Interviewer: The target is the Alba-like domain-containing DNA/RNA-binding protein from Yarrowia.

Target sequence: MTDTKQITNNSSIHDTVEQSHKQLLADHQVKLSATGKGCTKIITVVQLVKQLAGNKGDENGKTIFQYNRISSNDSGDKPAPQLDIVLSLAQVAELDTPEWTLQTELPVHPKKTKKSKKA

Starting minibinder: MDYRALYALDRALYSILERFKSGEISFEEAKRELREVLNRVKGEMSEEDRENFYDLMLRIMEAMRQ

In silico complex, binder last:
Amino acid sequence: MTDTKQITNNSSIHDTVEQSHKQLLADHQVKLSATGKGCTKIITVVQLVKQLAGNKGDENGKTIFQYNRISSNDSGDKPAPQLDIVLSLAQVAELDTPEWTLQTELPVHPKKTKKSKKA
Amino acid sequence: MDYRALYALDRALYSILERFKSGEISFEEAKRELREVLNRVKGEMSEEDRENFYDLMLRIMEAMRQ
Repeated sequence: MTDTKQITNNSSIHDTVEQSHKQLLADHQVKLSATGKGCTKIITVVQLVKQLAGNKGDENGKTIFQYNRISSNDSGDKPAPQLDIVLSLAQVAELDTPEWTLQTELPVHPKKTKKSKKA
Repeated sequence: MDYRALYALDRALYSILERFKSGEISFEEAKRELREVLNRVKGEMSEEDRENFYDLMLRIMEAMRQ
């Protein structure tokens, strides 16, 4: 069972990134959640996790799938946005639904390699 | 790994979101500030990453208005 990491404005970016990266590699998936003002922190954390994974040179970065879900959290006195993010080394069919948005890399479009035709 | 540019990004984004939520800046002002902050990290983040980041931040701010 994979625990969802709760990100607050007070969360340590370094520690959260390190833990999330280790979990991504170990479980091939990591789930993070934030509400309100923590939503900027989670986006930054996720970006760093993706860069760390690509920076190791193990796999190219295009193998990390990011699913985002934005919703409203009513647990406090007034509604606040909630952002849930799942990073995964593979596509997750259960998240292919309207409330989750798959943030994919743009298709790799290598420089036009126009081979000469035999001519 | 040197996270300093992305730590600065985090602090700037928090400030933008906090001021937008409090009404101190408008949605248009927040978008403008967000663009400027992301432009400062173009050496650390690809254009694709910055555009995805921008879009996600806009969706968060839109949710805050609702």

Designer: All structures and effects here come from a prediction model, with no binding measured.

Interviewer: Would ordering L17I+L56V give me a better binder?

Designer: No, a far worse one is predicted. Binder Leu17 in helix 1 rests on target Thr40, and Leu56 in helix 3 on target Ile43, Asn68 and Leu83. The variant has no reliable placement. Both replacements branch near the backbone, which may suit these helices poorly.

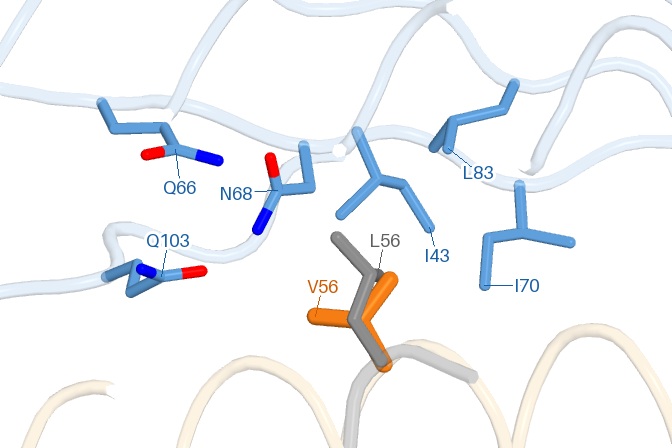
L56V overlaid on the parent pose near target Ile43, Asn68 and Leu83, with the old side chain gray, the new orange and target residues blue. In every panel, a dashed line is a polar contact in that particular model; the text follows the consensus of the predictions, so the two can differ.

Interviewer: Does Y3W+L13V strengthen the hold on the target?

Designer: No, predicted binding gets weaker. In helix 1, Tyr3 lies against target His14 and Leu48, and Leu13 against target Thr40. The model cannot dock the variant with confidence, so the larger ring and the shorter side chain both remain suspects.

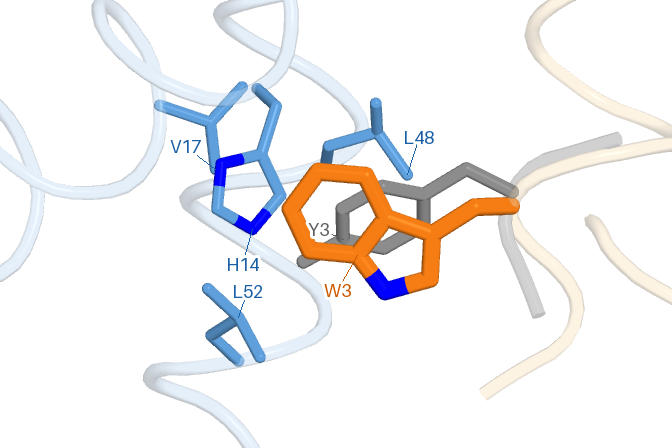
Y3W beside target His14, Val17, Leu48 and Leu52.

Interviewer: What would you expect from D10W+L13H?

Designer: Probably much weaker binding. Asp10 in helix 1 forms a salt bridge with target Lys41 and touches target Ile13 and Thr44. Tryptophan removes that charge, while histidine puts a polar ring where leucine meets target Thr40. No dependable pose emerges.

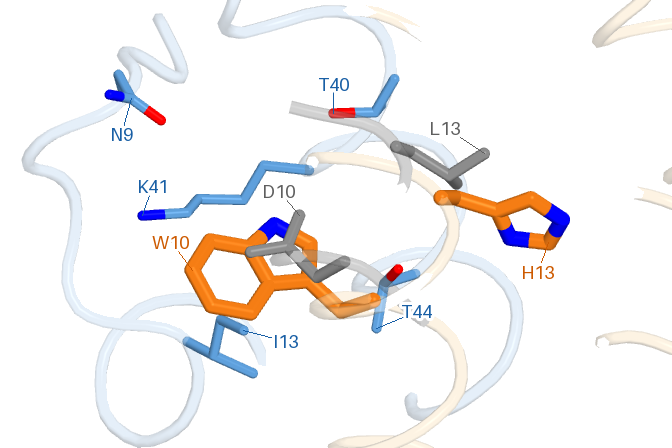
D10W+L13H near target Ile13, Thr40, Lys41 and Thr44.

Interviewer: Would Y3M+D10K be a better design to order?

Designer: No, it is predicted to be far worse, with its position on the target uncertain. Methionine gives up the ring against target Leu48. Lysine turns the partner of target Lys41 positive, plausibly replacing attraction with repulsion. The starting design remains the parent sequence.

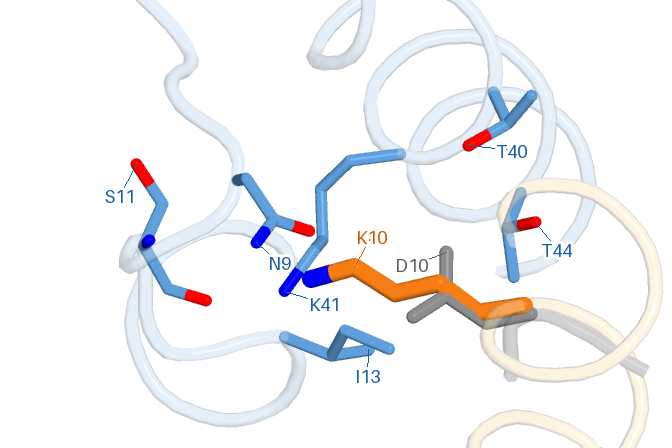
D10K overlaid on the parent pose near target Thr40, Lys41 and Thr44.

Interviewer: Does F53Y+M57L tighten binding?

Designer: Yes, greatly, in the prediction, and this becomes the parent sequence. Both helix 3 positions keep touching target Ile43, though Leu57 gives up methionine's contact with target Thr40. Tyr53 adds hydrogen bonds to target Gln47 and Gln66 and packs against target Gln103. Binder Asp10 loses its salt bridge but gains a backbone hydrogen bond to target Thr44. Tyrosine seems suited to a greasy patch edged with glutamines, although the two changes share the credit.

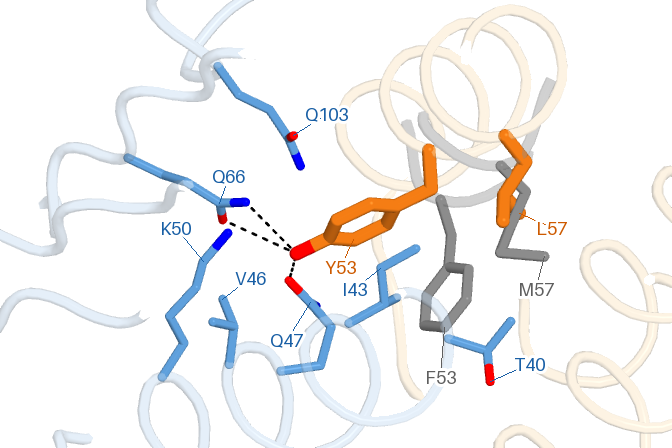
F53Y+M57L among target Ile43, Gln47, Gln66 and Gln103.

Interviewer: What should D49E do to binding, if anything?

Designer: Probably strengthen it, so it joins the parent sequence. Asp49 in helix 3 hydrogen-bonds to target Gln47 and Gln103 and pairs with target Lys50. Glutamate keeps the Gln47 and Lys50 links, and binder Asp10 gains a hydrogen bond to target Thr40. The longer side chain may reach its partners more comfortably, but the contacts alone don't explain the gain.

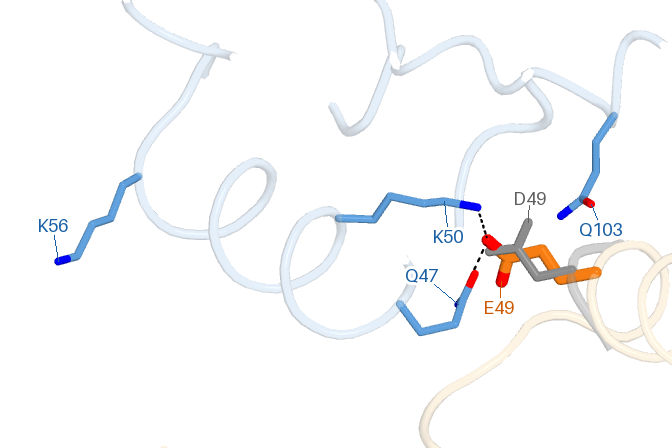
D49E with target Gln47, Lys50 and Gln103.

Interviewer: Would ordering Y3H+L6I improve on what I have?

Designer: No, the model predicts a far worse binder. Both helix 1 positions still touch target Leu48, but position 3 loses target Gln51 and Asn55, and position 6 loses target Gln47 and its backbone bond to target Thr44. The binder shifts and its Glu49 salt bridge breaks, suggesting this end helps align the whole interface.

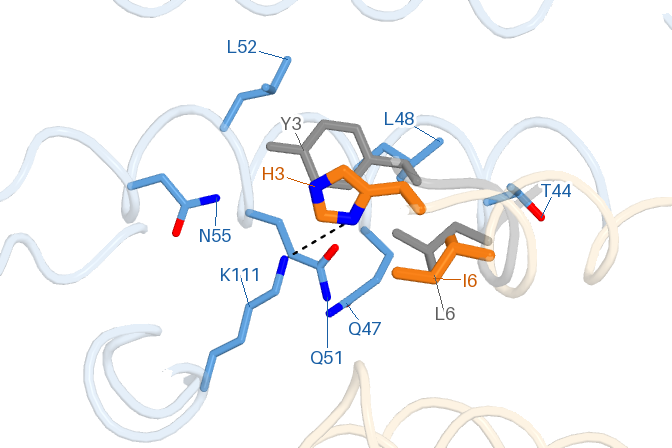
Y3H+L6I near target Gln47, Leu48, Gln51 and Asn55.

Interviewer: Does D10E+L56M give a firmer grip?

Designer: No, the computed grip weakens. Glu10 still hydrogen-bonds to target Thr40 and Thr44 but loses the bond to target Lys41's backbone. Met56 trades target Ile70 and Leu83 for Ile43, and the pose moves. Either longer side chain may nudge the helices out of position.

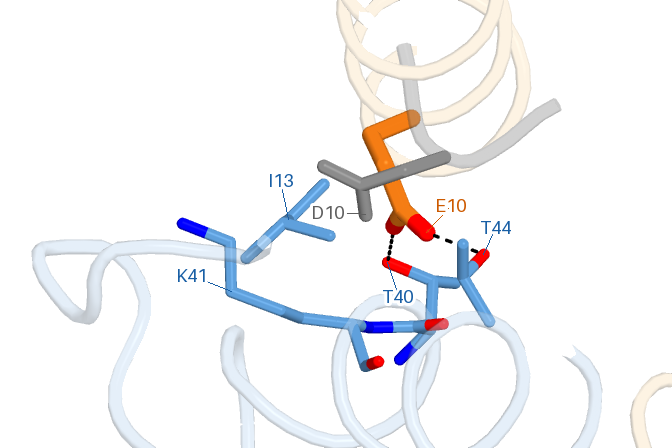
D10E beside target Ile13, Thr40, Lys41 and Thr44.

Interviewer: What do you expect L9T+R59H to do?

Designer: Probably weaken binding sharply. Leu9 in helix 1 only grazes target Ile43 and Thr44, while Arg59 in helix 3 lies on target Ile70. The variant finds no trustworthy pose. Threonine might unsettle the helix, or histidine might lack arginine's reach.

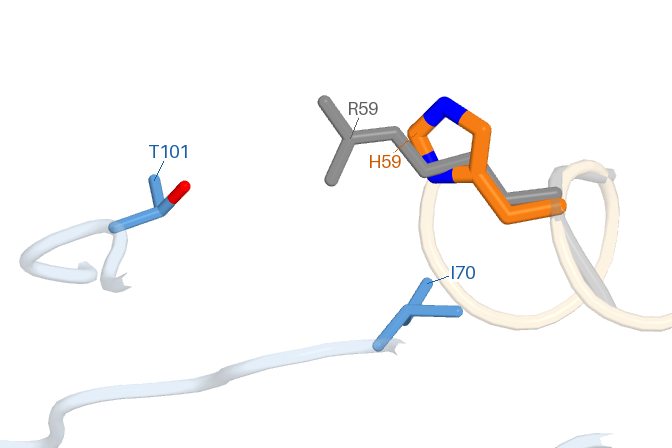
R59H overlaid on the parent pose near target Ile70 and Thr101.

Interviewer: Would I get a better binder with E48W+E49Q?

Designer: No, a worse one, by prediction. In helix 3, position 48 moves from target Thr104 and Leu106 to Leu106 and Pro107. Gln49 hydrogen-bonds to target Gln47 and Gln51, but being neutral cannot keep the salt bridge to target Lys50. The pose shifts, and the lost charge is one plausible cause.

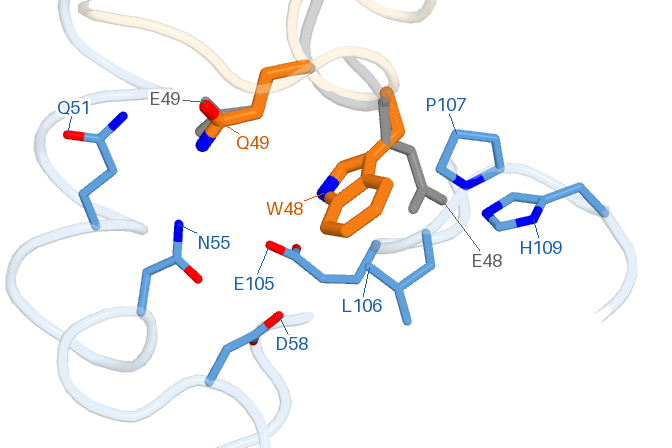
E48W+E49Q near target Gln51, Leu106 and Pro107, with the old binder overlaid on the new pose.

Interviewer: Does D10G+A63S strengthen binding?

Designer: No, it weakens in the model. Gly10 keeps only the backbone bond to target Thr44, giving up aspartate's bonds to target Thr40 and Lys41. Ser63, late in helix 3, loses alanine's contact with target Pro81. Both changes strip contacts, and glycine may also loosen the helix.

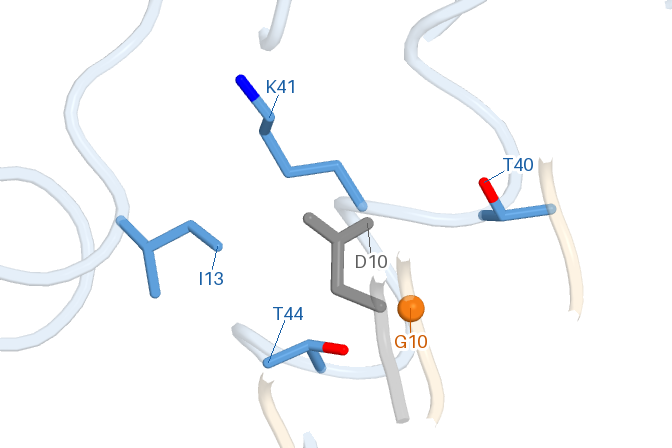
D10G near target Thr40, Lys41 and Thr44.

Interviewer: What effect would M1S+A63F have?

Designer: It would probably strengthen binding, and both changes enter the parent sequence. At the binder's N-terminus, Met1 has no lasting contact, whereas Ser1 hydrogen-bonds to target Gln51. Ala63 reaches only target Pro81, while Phe63 also covers target Ile70, Ser71 and Ser72. The ring appears to use open strand surface, though either change could supply the gain.

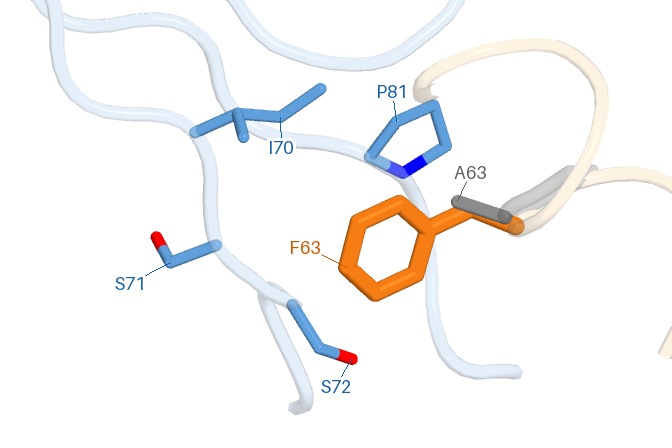
A63F with target Ile70, Ser71, Ser72 and Pro81.

Interviewer: Is F63A+Q66F a better binder to order?

Designer: No, it is expected to be far worse. Ala63 retains only target Pro81, and the binder's last residue, 66, makes no stable contact as glutamine or phenylalanine. The pose shifts too. This supports a role for the ring at 63, though the terminal change could contribute.

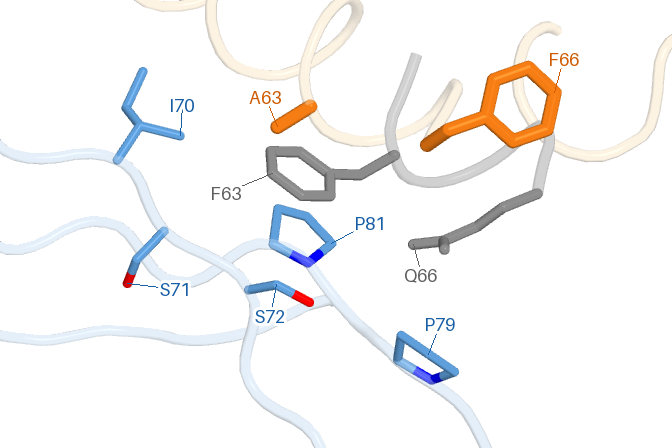
F63A+Q66F near target Ile70, Ser72, Pro79 and Pro81.

Interviewer: Does L9Q+M45H improve the hold?

Designer: No, the predicted hold is weaker. Gln9 turns a glancing contact into hydrogen bonds with target Thr44 and Gln47. His45, in the loop before helix 3, touches target Gln47 as methionine does and adds a bond to its backbone. But binder Asp10, while regaining its salt bridge, loses its bonds to target Thr40 and the Lys41 backbone. The new polar contacts may not repay what they displace.

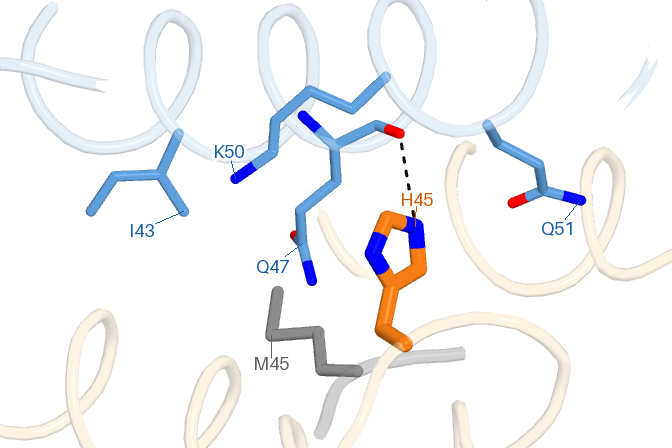
M45H near target Gln47, Lys50 and Gln51.

Interviewer: What would you predict for E44L+Y53E?

Designer: Probably a large loss of binding. In helix 2, Glu44 only brushes the target, and Leu44 makes a backbone bond to target Gln51. Glu53 still touches target Ile43 but loses tyrosine's contacts with target Gln47, Gln66 and Gln103, and the binder's Glu49 salt bridge disappears. A charge replacing the ring beside a hydrophobic residue seems the likelier culprit.

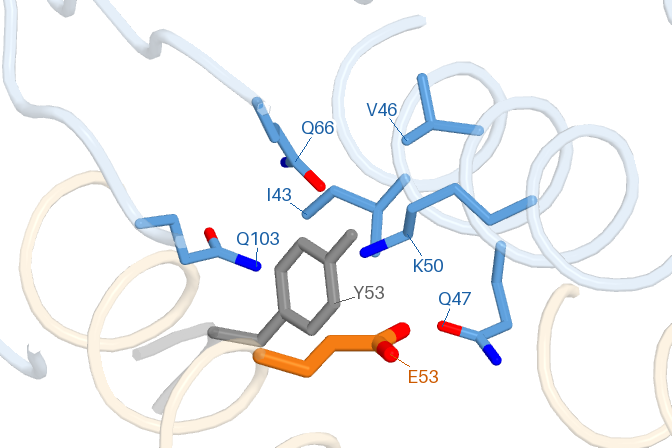
Y53E among target Ile43, Gln47, Gln66 and Gln103.

Interviewer: Would ordering L6Y+E48D get me something better?

Designer: No, something far worse is predicted. Tyr6 keeps target Gln47 and Leu48 and hydrogen-bonds to target Gln51, but loses the backbone bond to target Thr44. Asp48 moves off the like-charged target Glu105 and hardly touches anything. Binder Tyr3, Tyr7 and Asp10 each lose a contact, so the ring may crowd helix 1.

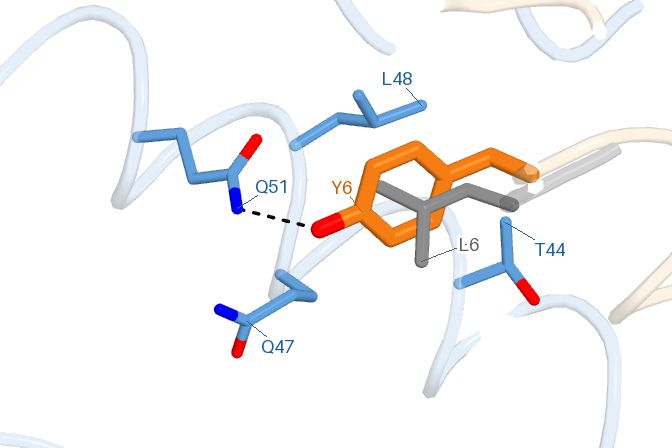
L6Y with target Thr44, Gln47, Leu48 and Gln51.

Interviewer: Does E44L+L56E make binding stronger?

Designer: No, computed binding is much weaker, with no convincing pose. Position 44 is peripheral, but Leu56 sits on target Asn68 and Leu83, where burying a charge would probably be costly. Valine and methionine there also appear in losing pairs, which suggests that shape matters too.

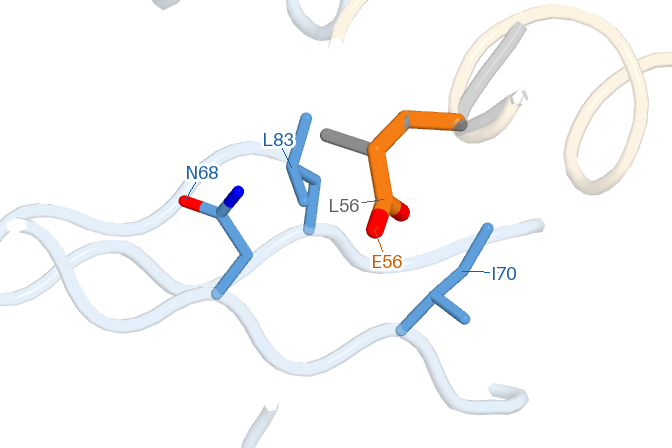
L56E overlaid on the parent pose near target Asn68, Ile70 and Leu83.

Interviewer: What, if anything, should V41M do?

Designer: Probably weaken binding. Neither valine nor methionine at this helix 2 position holds a contact with the target, so the interface offers no explanation. The larger side chain might disturb the binder's own packing.

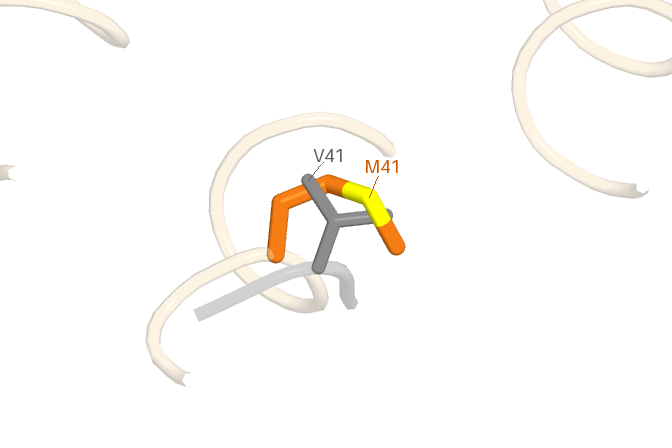
V41M, with no target residue close enough to draw.

Interviewer: Would N52L+I60W give me a better binder?

Designer: No, a far worse one in the model. In helix 3, position 52 trades target Gln103 for Asn68. Trp60 keeps target Pro81 but leaves Cys39 and Ile70 for Gly36 and Lys37, perhaps because it is too large for isoleucine's site. The parent sequence stays.

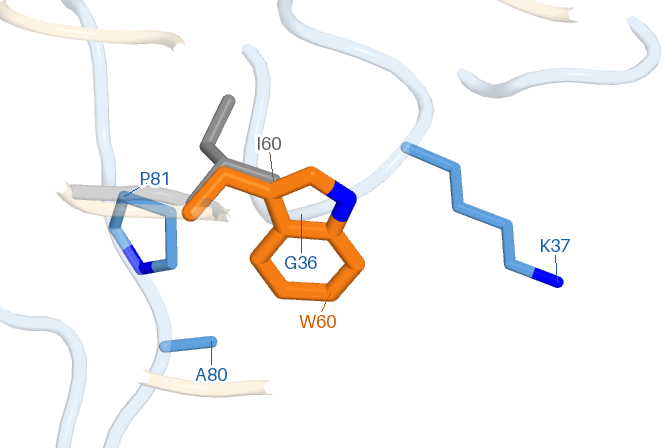
I60W near target Gly36, Lys37 and Pro81, with the old binder overlaid on the new pose.

Interviewer: Which design comes out best overall?

Designer: The one carrying M1S+D49E+F53Y+M57L+A63F. It is predicted to bind far better than the start, with a confidently modelled interface.

Final sequence: SDYRALYALDRALYSILERFKSGEISFEEAKRELREVLNRVKGEMSEEERENYYDLLLRIMEFMRQ

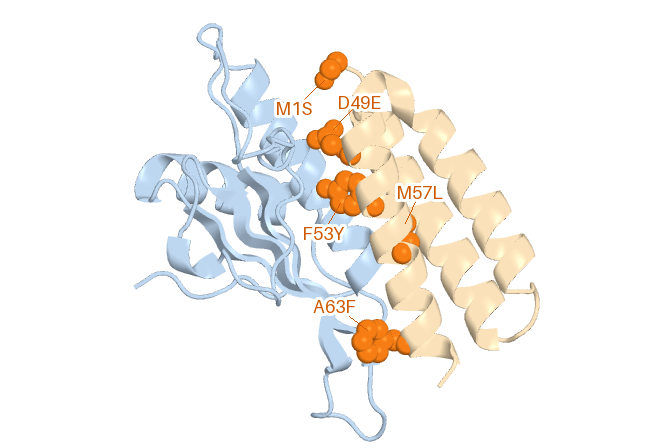
The final complex, with the target pale blue, the binder pale orange and side chains that differ from the start as orange spheres.

Interviewer: What does this target want from a binder?

Designer: The predictions favor two helices gripping the target's helix from Thr40 to Gln51 and the neighboring strands. On binder helix 1, they favor Tyr3 and Leu6 against target Leu48, a short acidic Asp10 bonding to target Thr40 and Lys41, and leucines at 13 and 17 over target Thr40. Ser1 can add a bond to target Gln51.

On helix 3, they favor Glu49 opposite target Lys50, and Tyr53 combining a ring on target Ile43 with hydrogen bonds to the nearby glutamines. Medium-sized hydrophobic side chains suit 56, 57 and 60, with long Arg59 on target Ile70 and aromatic Phe63 spanning target Ile70 and Pro81.

They disfavor losing the acid at 10 or 49, charges at 53 or 56, large rings at 6 or 60, polar replacements for Leu9, and methionine at 41. Most of these preferences rest on paired changes, so they are inferences. Extra hydrogen bonds or contacts are no guarantee of better predicted binding when they displace existing ones.